User: How does this minibinder sit on its target, a bacterial toxin?

Target: MKTLSDTHVREVSRCPSPVTIWQTLLIRLLDQHYGLTLNDTPFADERVIEQHIEAGISLCDAVNFLVEKYALVRTDQPGFSTCPRSQLINSIDILRARRATGLMTRDNYRTVNNITLGKYPEAK

Starting binder: PNKIEIVKEAEELNGEGETLREQYIELIAFQYRLILRMLSEADPEKYERFKNGEDIDVDSISNARIAIQLKNMKKAYAEYLELLAQ

The predicted pose of the binder on its target:
Amino acid sequence: MKTLSDTHVREVSRCPSPVTIWQTLLIRLLDQHYGLTLNDTPFADERVIEQHIEAGISLCDAVNFLVEKYALVRTDQPGFSTCPRSQLINSIDILRARRATGLMTRDNYRTVNNITLGKYPEAK
Amino acid sequence: PNKIEIVKEAEELNGEGETLREQYIELIAFQYRLILRMLSEADPEKYERFKNGEDIDVDSISNARIAIQLKNMKKAYAEYLELLAQ
């Protein structure tokens, strides 16, 4: 017993949607560096994520905006750093998060890179 | 203004606060909600007290992450009150 919706669900996707990529990376980055959940931030709302992507905002800038606006403190370093200069994330943190979440494969590397750098939409 | 009222005003601002006063409201509300979540997971007794508006002593908090956040919120709240007094 097959339906059209079952056929759609069985489609093989090599790369998640832009929103899913942002959600996956935000979950990892927020938890790893700040001990936050997605629900602690405005990015719990997928529409907020979509708006950032459409505006061409990089993922790194989106996180660092939260850090500055809400005075977030990194918790992933020995002894906790409270120096404002050290609370931000950088491109290395983004790459590490991509690696940890399976978003650095040959099949997804270019698409994920473009989406995290604010170069979306990907026009084929 | 109490912290519950600040959280409600922050909801109306929806992250779009432009004035210094509105930015403090959004900062304090974020910190308050984060502290509530962390206390609900780590110390339900202090969670209930904090939720009900009680002033929790930073030195009574054994979890360093919670203590830092509470200290930061108290600082922001004091700065906000000074702003309003101008």

Reply: Mainly through two helices. On binder helix 2, L27, F30 and L34 cover the target's Y70, L72 and L36, flanked by salt bridges from binder E26 and R37. Helix 4 lies against the target loop carrying T75 and F80. All structures and outcomes here are computed, with nothing measured in a lab. Each round is compared with the parent, the best design so far.

User: Binder I68, on helix 4, rests against target F80. What does I68→L do?

Reply: It is predicted to diminish binding, so the parent stays. The model cannot place the variant reliably. Leucine is just as greasy as isoleucine, which suggests that shape matters here.

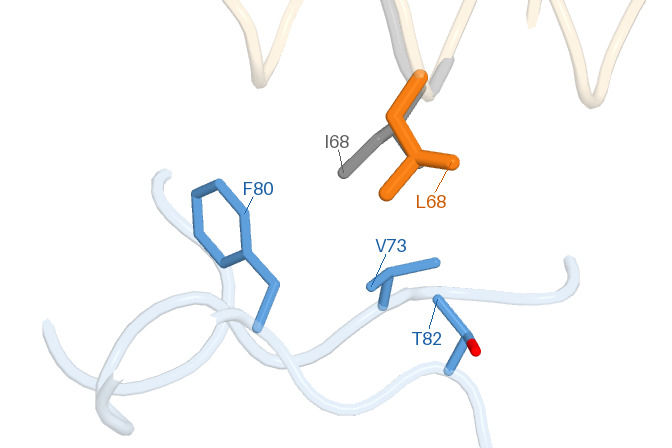
I68→L overlaid on the parent's pose, with the old side chain gray, the new one orange and target V73, F80 and T82 blue. Each close-up shows one of several predicted models, with close polar atoms joined by dashes; the text counts only contacts that most of the models share.

User: And E26→Q, where the glutamate forms a salt bridge with target K69?

Reply: The modelled interaction gets weaker, and the binder's placement becomes uncertain. Glutamine keeps the size but lacks the charge, so that pairing probably helps this parent.

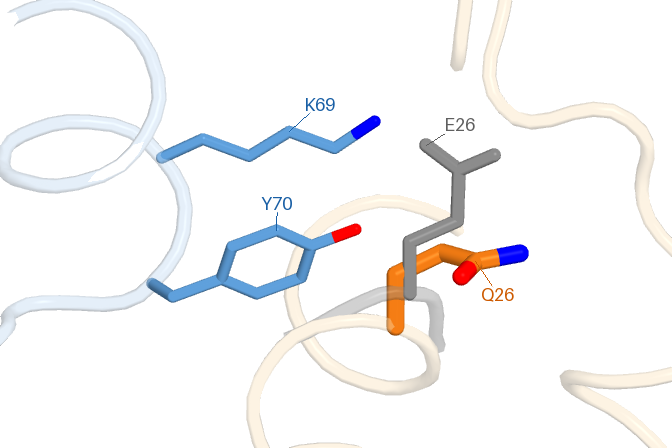
E26→Q beside target K69 and Y70.

User: What about R37→P with R65→L? Both arginines hydrogen-bond to the target's G35 backbone. R37 also pairs with target D40, while R65 lies against target G35, T75 and F80.

Reply: This variant is far less likely to bind, by the model, and has no dependable pose. Proline may disrupt helix 2, and neither new side chain can hydrogen-bond, but the two effects cannot be separated.

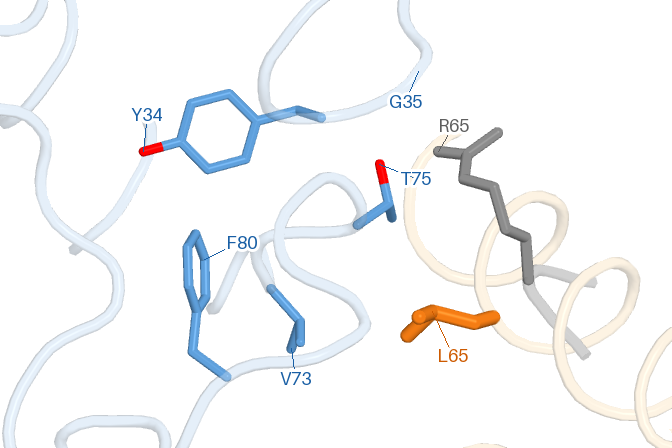
R65→L among target Y34, G35, V73, T75 and F80.

User: Binder F30 touches target Y70 and L72, and binder A64 touches target F80. How do F30→Y and A64→F fare together?

Reply: They are predicted to diminish binding, leaving the arrangement unresolved. A hydroxyl may be unwelcome in the hydrophobic patch, or the new ring may crowd the target loop.

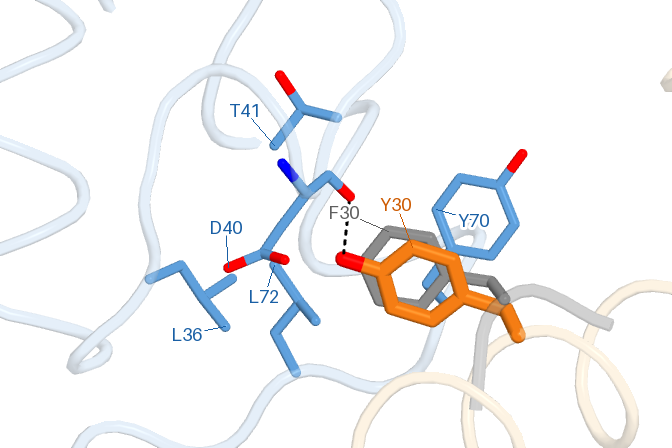
F30→Y with target L36, D40, T41, Y70 and L72.

User: What does F30→K alone do in that same patch?

Reply: The modelled interaction gets much weaker, with no trustworthy placement. Lysine probably gives up the ring's packing while putting a charge among nonpolar groups.

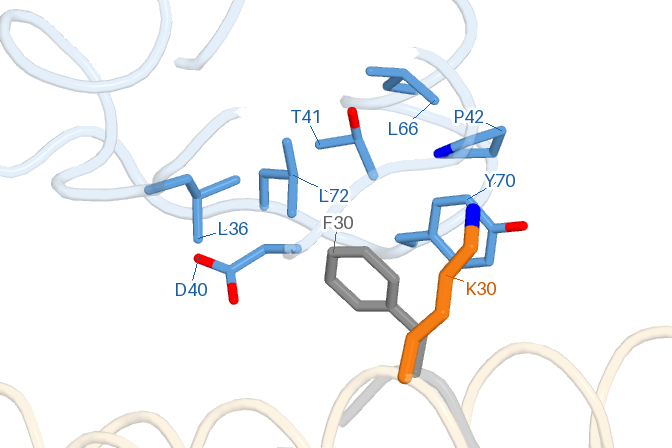
F30→K overlaid on the parent's pose, with target L36, D40, T41, P42, L66, Y70 and L72.

User: And A64→Q, at the alanine touching target F80?

Reply: Predicted binding is about the same, so the start remains the parent. The glutamine finds no lasting partner, and binder R65 stops resting on target G35. The alanine's contact seems dispensable.

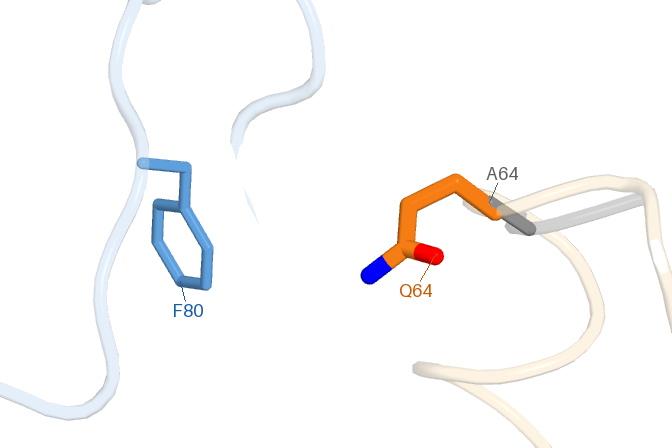
A64→Q near target F80.

User: Suppose that alanine takes A64→R, alongside L27→I at the leucine touching target Y70?

Reply: The pair is predicted to boost binding greatly and becomes the parent. I27 reaches target K69 as well as Y70, while R64 has no consistent partner. Binder E26 and Q31 gain hydrogen bonds to target Y70, though some contacts go, including the backbone bond from binder loop residue G15 to target K69. Helix 2 may sit better, but neither edit can be credited alone.

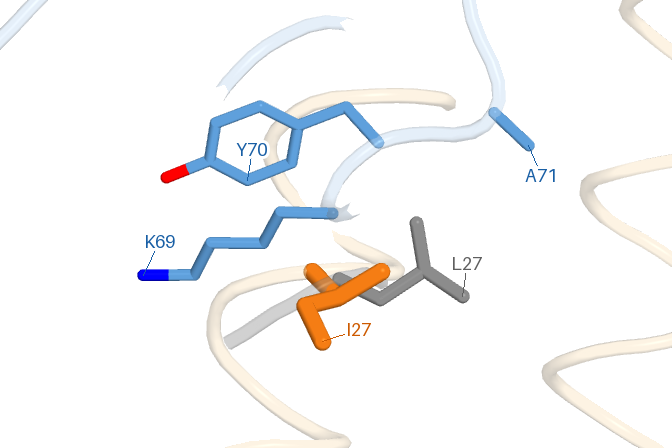
L27→I beside target K69, Y70 and A71.

User: Binder K75, on helix 4, has no stable contact with the target. What happens with K75→R?

Reply: The design is far more likely to bind, by the model, and the edit carries forward. R75 meets target T82 and the pose shifts. The binder's G15 bond returns, and its I27 and F30 pick up target A71 and L72 respectively, while its E26 loses both salt bridge and hydrogen bond. Arginine's broad, flat tip may offer the loop a surface that lysine cannot.

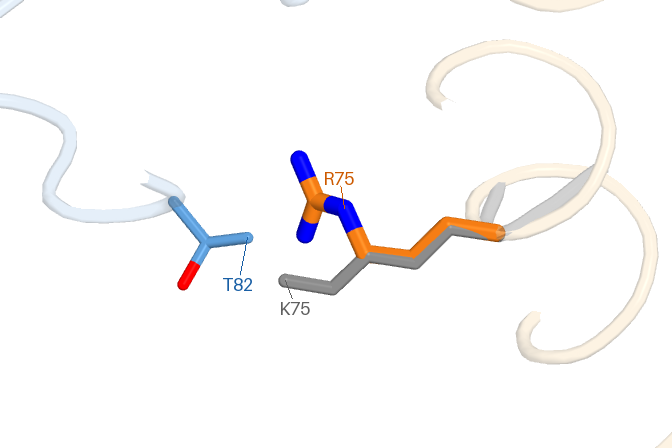
K75→R near target T82, with the old binder overlaid on the new pose.

User: Binder E26 now only grazes target Y70, and binder R75 leans on target T82. What of E26→A with R75→T?

Reply: The modelled interaction gets weaker. A26 still grazes the tyrosine, but T75 on the binder makes no lasting contact, and the G15 bond disappears. Lost reach at position 75 is a plausible cause, though the alanine may contribute.

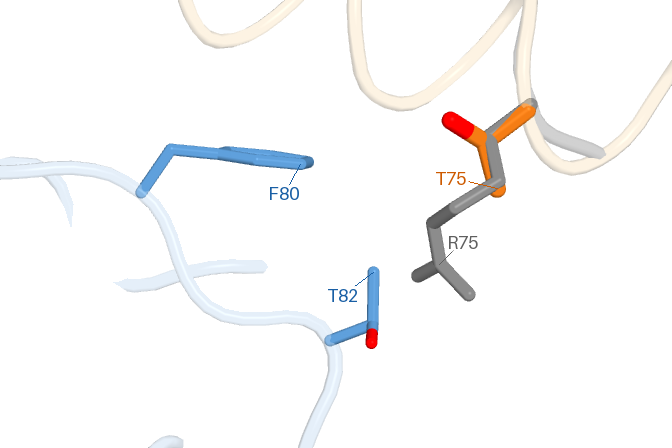
R75→T with target F80 and T82.

User: How about F30→V with L34→N? F30 contacts target D40, Y70 and L72, and L34 contacts target L36.

Reply: Together they are predicted to diminish binding sharply, and no clear pose emerges. One smaller residue and one polar residue probably strip away much of helix 2's hydrophobic face.

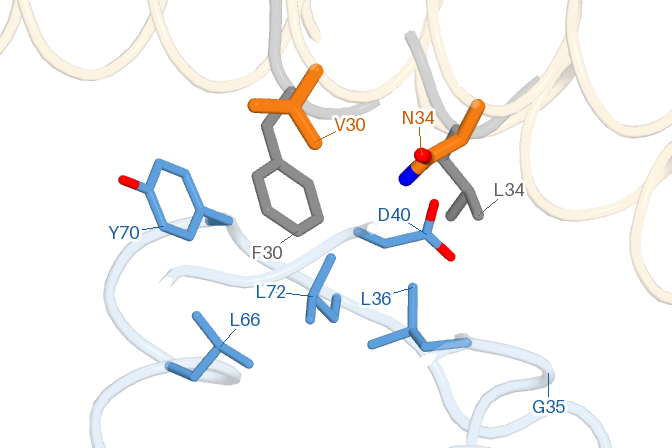
F30→V and L34→N overlaid on the parent's pose, with target G35, L36, D40, L66, Y70 and L72.

User: Binder Q31 hydrogen-bonds to the backbone of target Y70 and A71. What follows from Q31→W?

Reply: By the model, binding becomes much less likely, and the binder has no settled position. Tryptophan is probably too bulky here and unable to reproduce the amide's bonds.

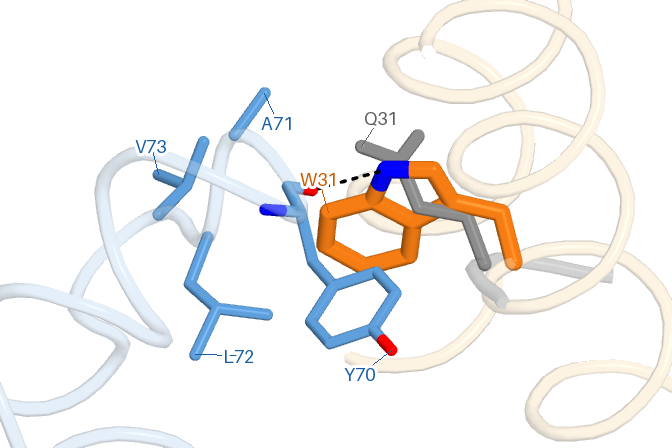
Q31→W beside target Y70, A71, L72 and V73.

User: And Q69→H on helix 4, where the glutamine bonds to the backbone of target Y34?

Reply: The modelled interaction gets stronger, making this the parent. H69 keeps that bond and adds contact with target T75, while binder R65 settles against target G35 again. The ring seems to add packing without sacrificing the polar link.

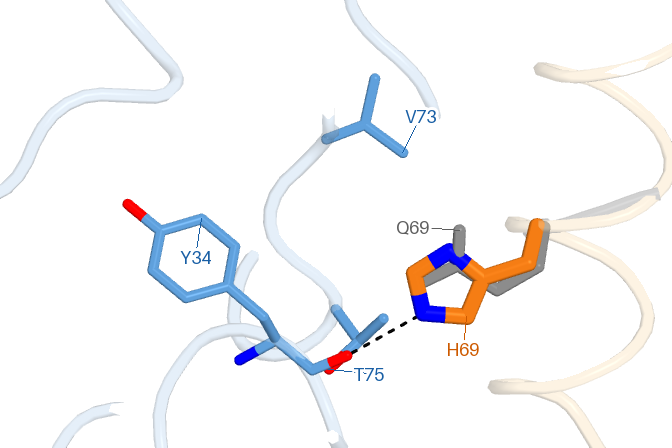
Q69→H with target Y34, V73 and T75.

User: Binder F30 now nestles among target L36, D40, Y70 and L72. What does F30→I do?

Reply: It is predicted to diminish binding greatly, with no reliable pose. Hydrophobicity alone appears insufficient, as a short, branched side chain may not span this patch.

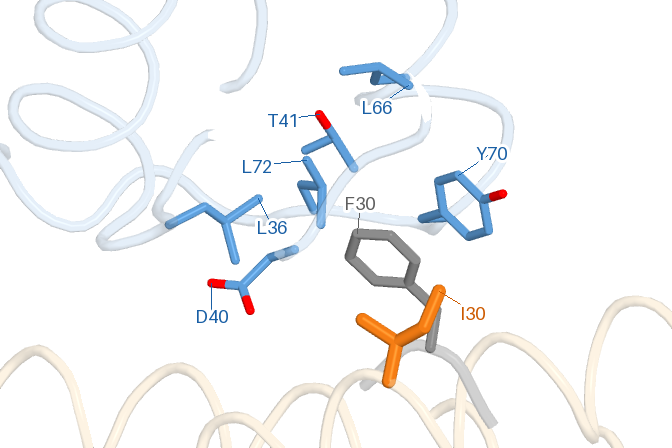
F30→I among target L36, D40, T41, L66, Y70 and L72.

User: On helix 4, N72 bonds to the target's A71 backbone and touches its V73 and F80. What about N72→D?

Reply: The modelled interaction gets far weaker. D72 keeps both packing contacts but loses the hydrogen bond. Asparagine can donate to a backbone carbonyl, whereas aspartate cannot, and its charge is probably costly in these nonpolar surroundings.

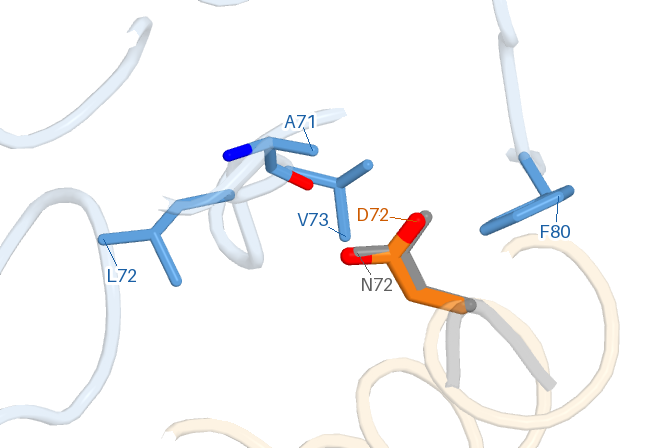
N72→D with target A71, L72, V73 and F80.

User: And F30→M, replacing the ring that lies against target L36, D40, Y70 and L72?

Reply: That design is much less likely to bind, by the model, and its placement is uncertain. Flexible methionine apparently cannot stand in for a flat, rigid ring.

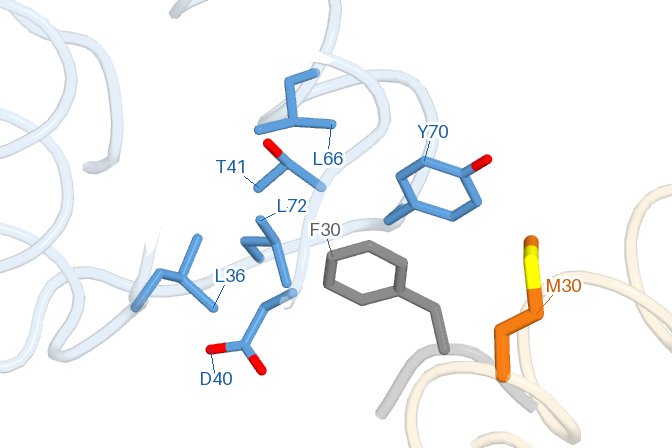
F30→M overlaid on the parent's pose, with target L36, D40, T41, L66, Y70 and L72.

User: What does L34→I change, given that the leucine touches target L36?

Reply: Predicted binding holds about level, and the parent keeps leucine. I34 retains that contact and also reaches target D40, to no evident benefit. This spot seems to accept either hydrophobic shape.

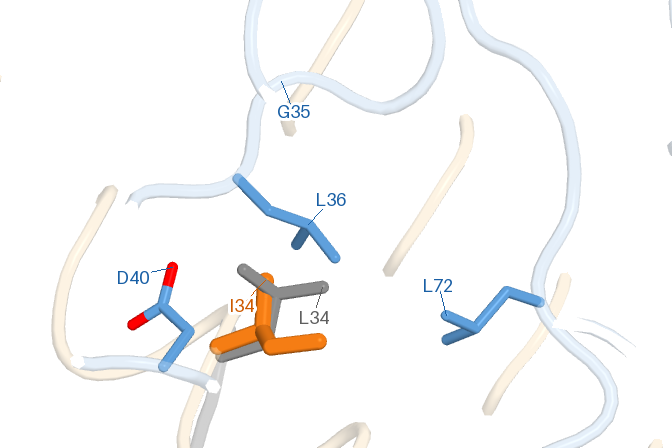
L34→I near target G35, L36, D40 and L72.

User: Binder R65 now has a salt bridge to target D31, bonds to its backbone, and touches target G35 and T75. How does R65→N fare?

Reply: The modelled interaction is essentially unchanged, so the parent stays. N65 keeps only the contact with target T75. The contacts do not explain why losing so much costs so little.

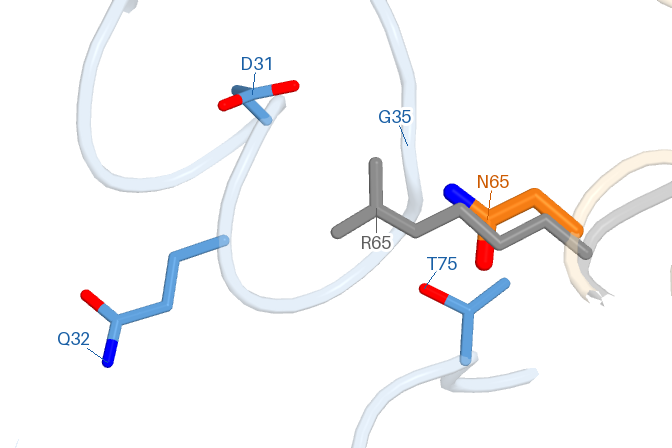
R65→N with target D31, Q32, G35 and T75.

User: Which design ranks highest overall?

Reply: The one carrying L27→I, A64→R, Q69→H and K75→R. It is far more likely to bind than the start, by the model, and its interface is predicted with confidence. In this complex, binder R64 bonds to the backbone of target T75 and Q77.

Its sequence: PNKIEIVKEAEELNGEGETLREQYIEIIAFQYRLILRMLSEADPEKYERFKNGEDIDVDSISNRRIAIHLKNMKRAYAEYLELLAQ

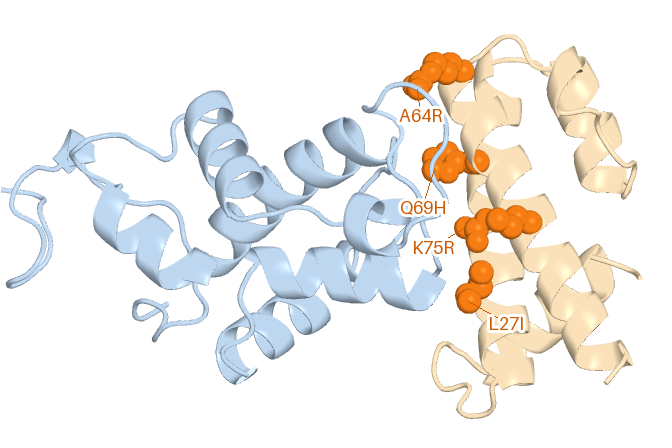
The whole final complex, with the target pale blue, the binder pale orange and side chains that differ from the start as orange spheres.

User: What does this target want from a binder?

Reply: On binder helix 2, the predictions favor phenylalanine at 30, facing target L36, Y70 and L72, with aliphatic neighbors at 27 and 34. They also favor glutamine at 31 to bond to the target's backbone. Binder R37 pairs with target D40, though its own contribution is not isolated.

On helix 4, they favor isoleucine at 68 against target F80, histidine at 69 and asparagine at 72 to combine backbone bonds with packing, and arginine at 75 to reach target T82. Binder positions 64 and 65 look more forgiving, although R64 arrives with I27 in a large predicted gain.

The predictions argue against replacing the binder's F30 ring, adding bulk at 31 or placing a negative charge at 72. Paired edits also cast doubt on a polar residue at 34 and proline at 37.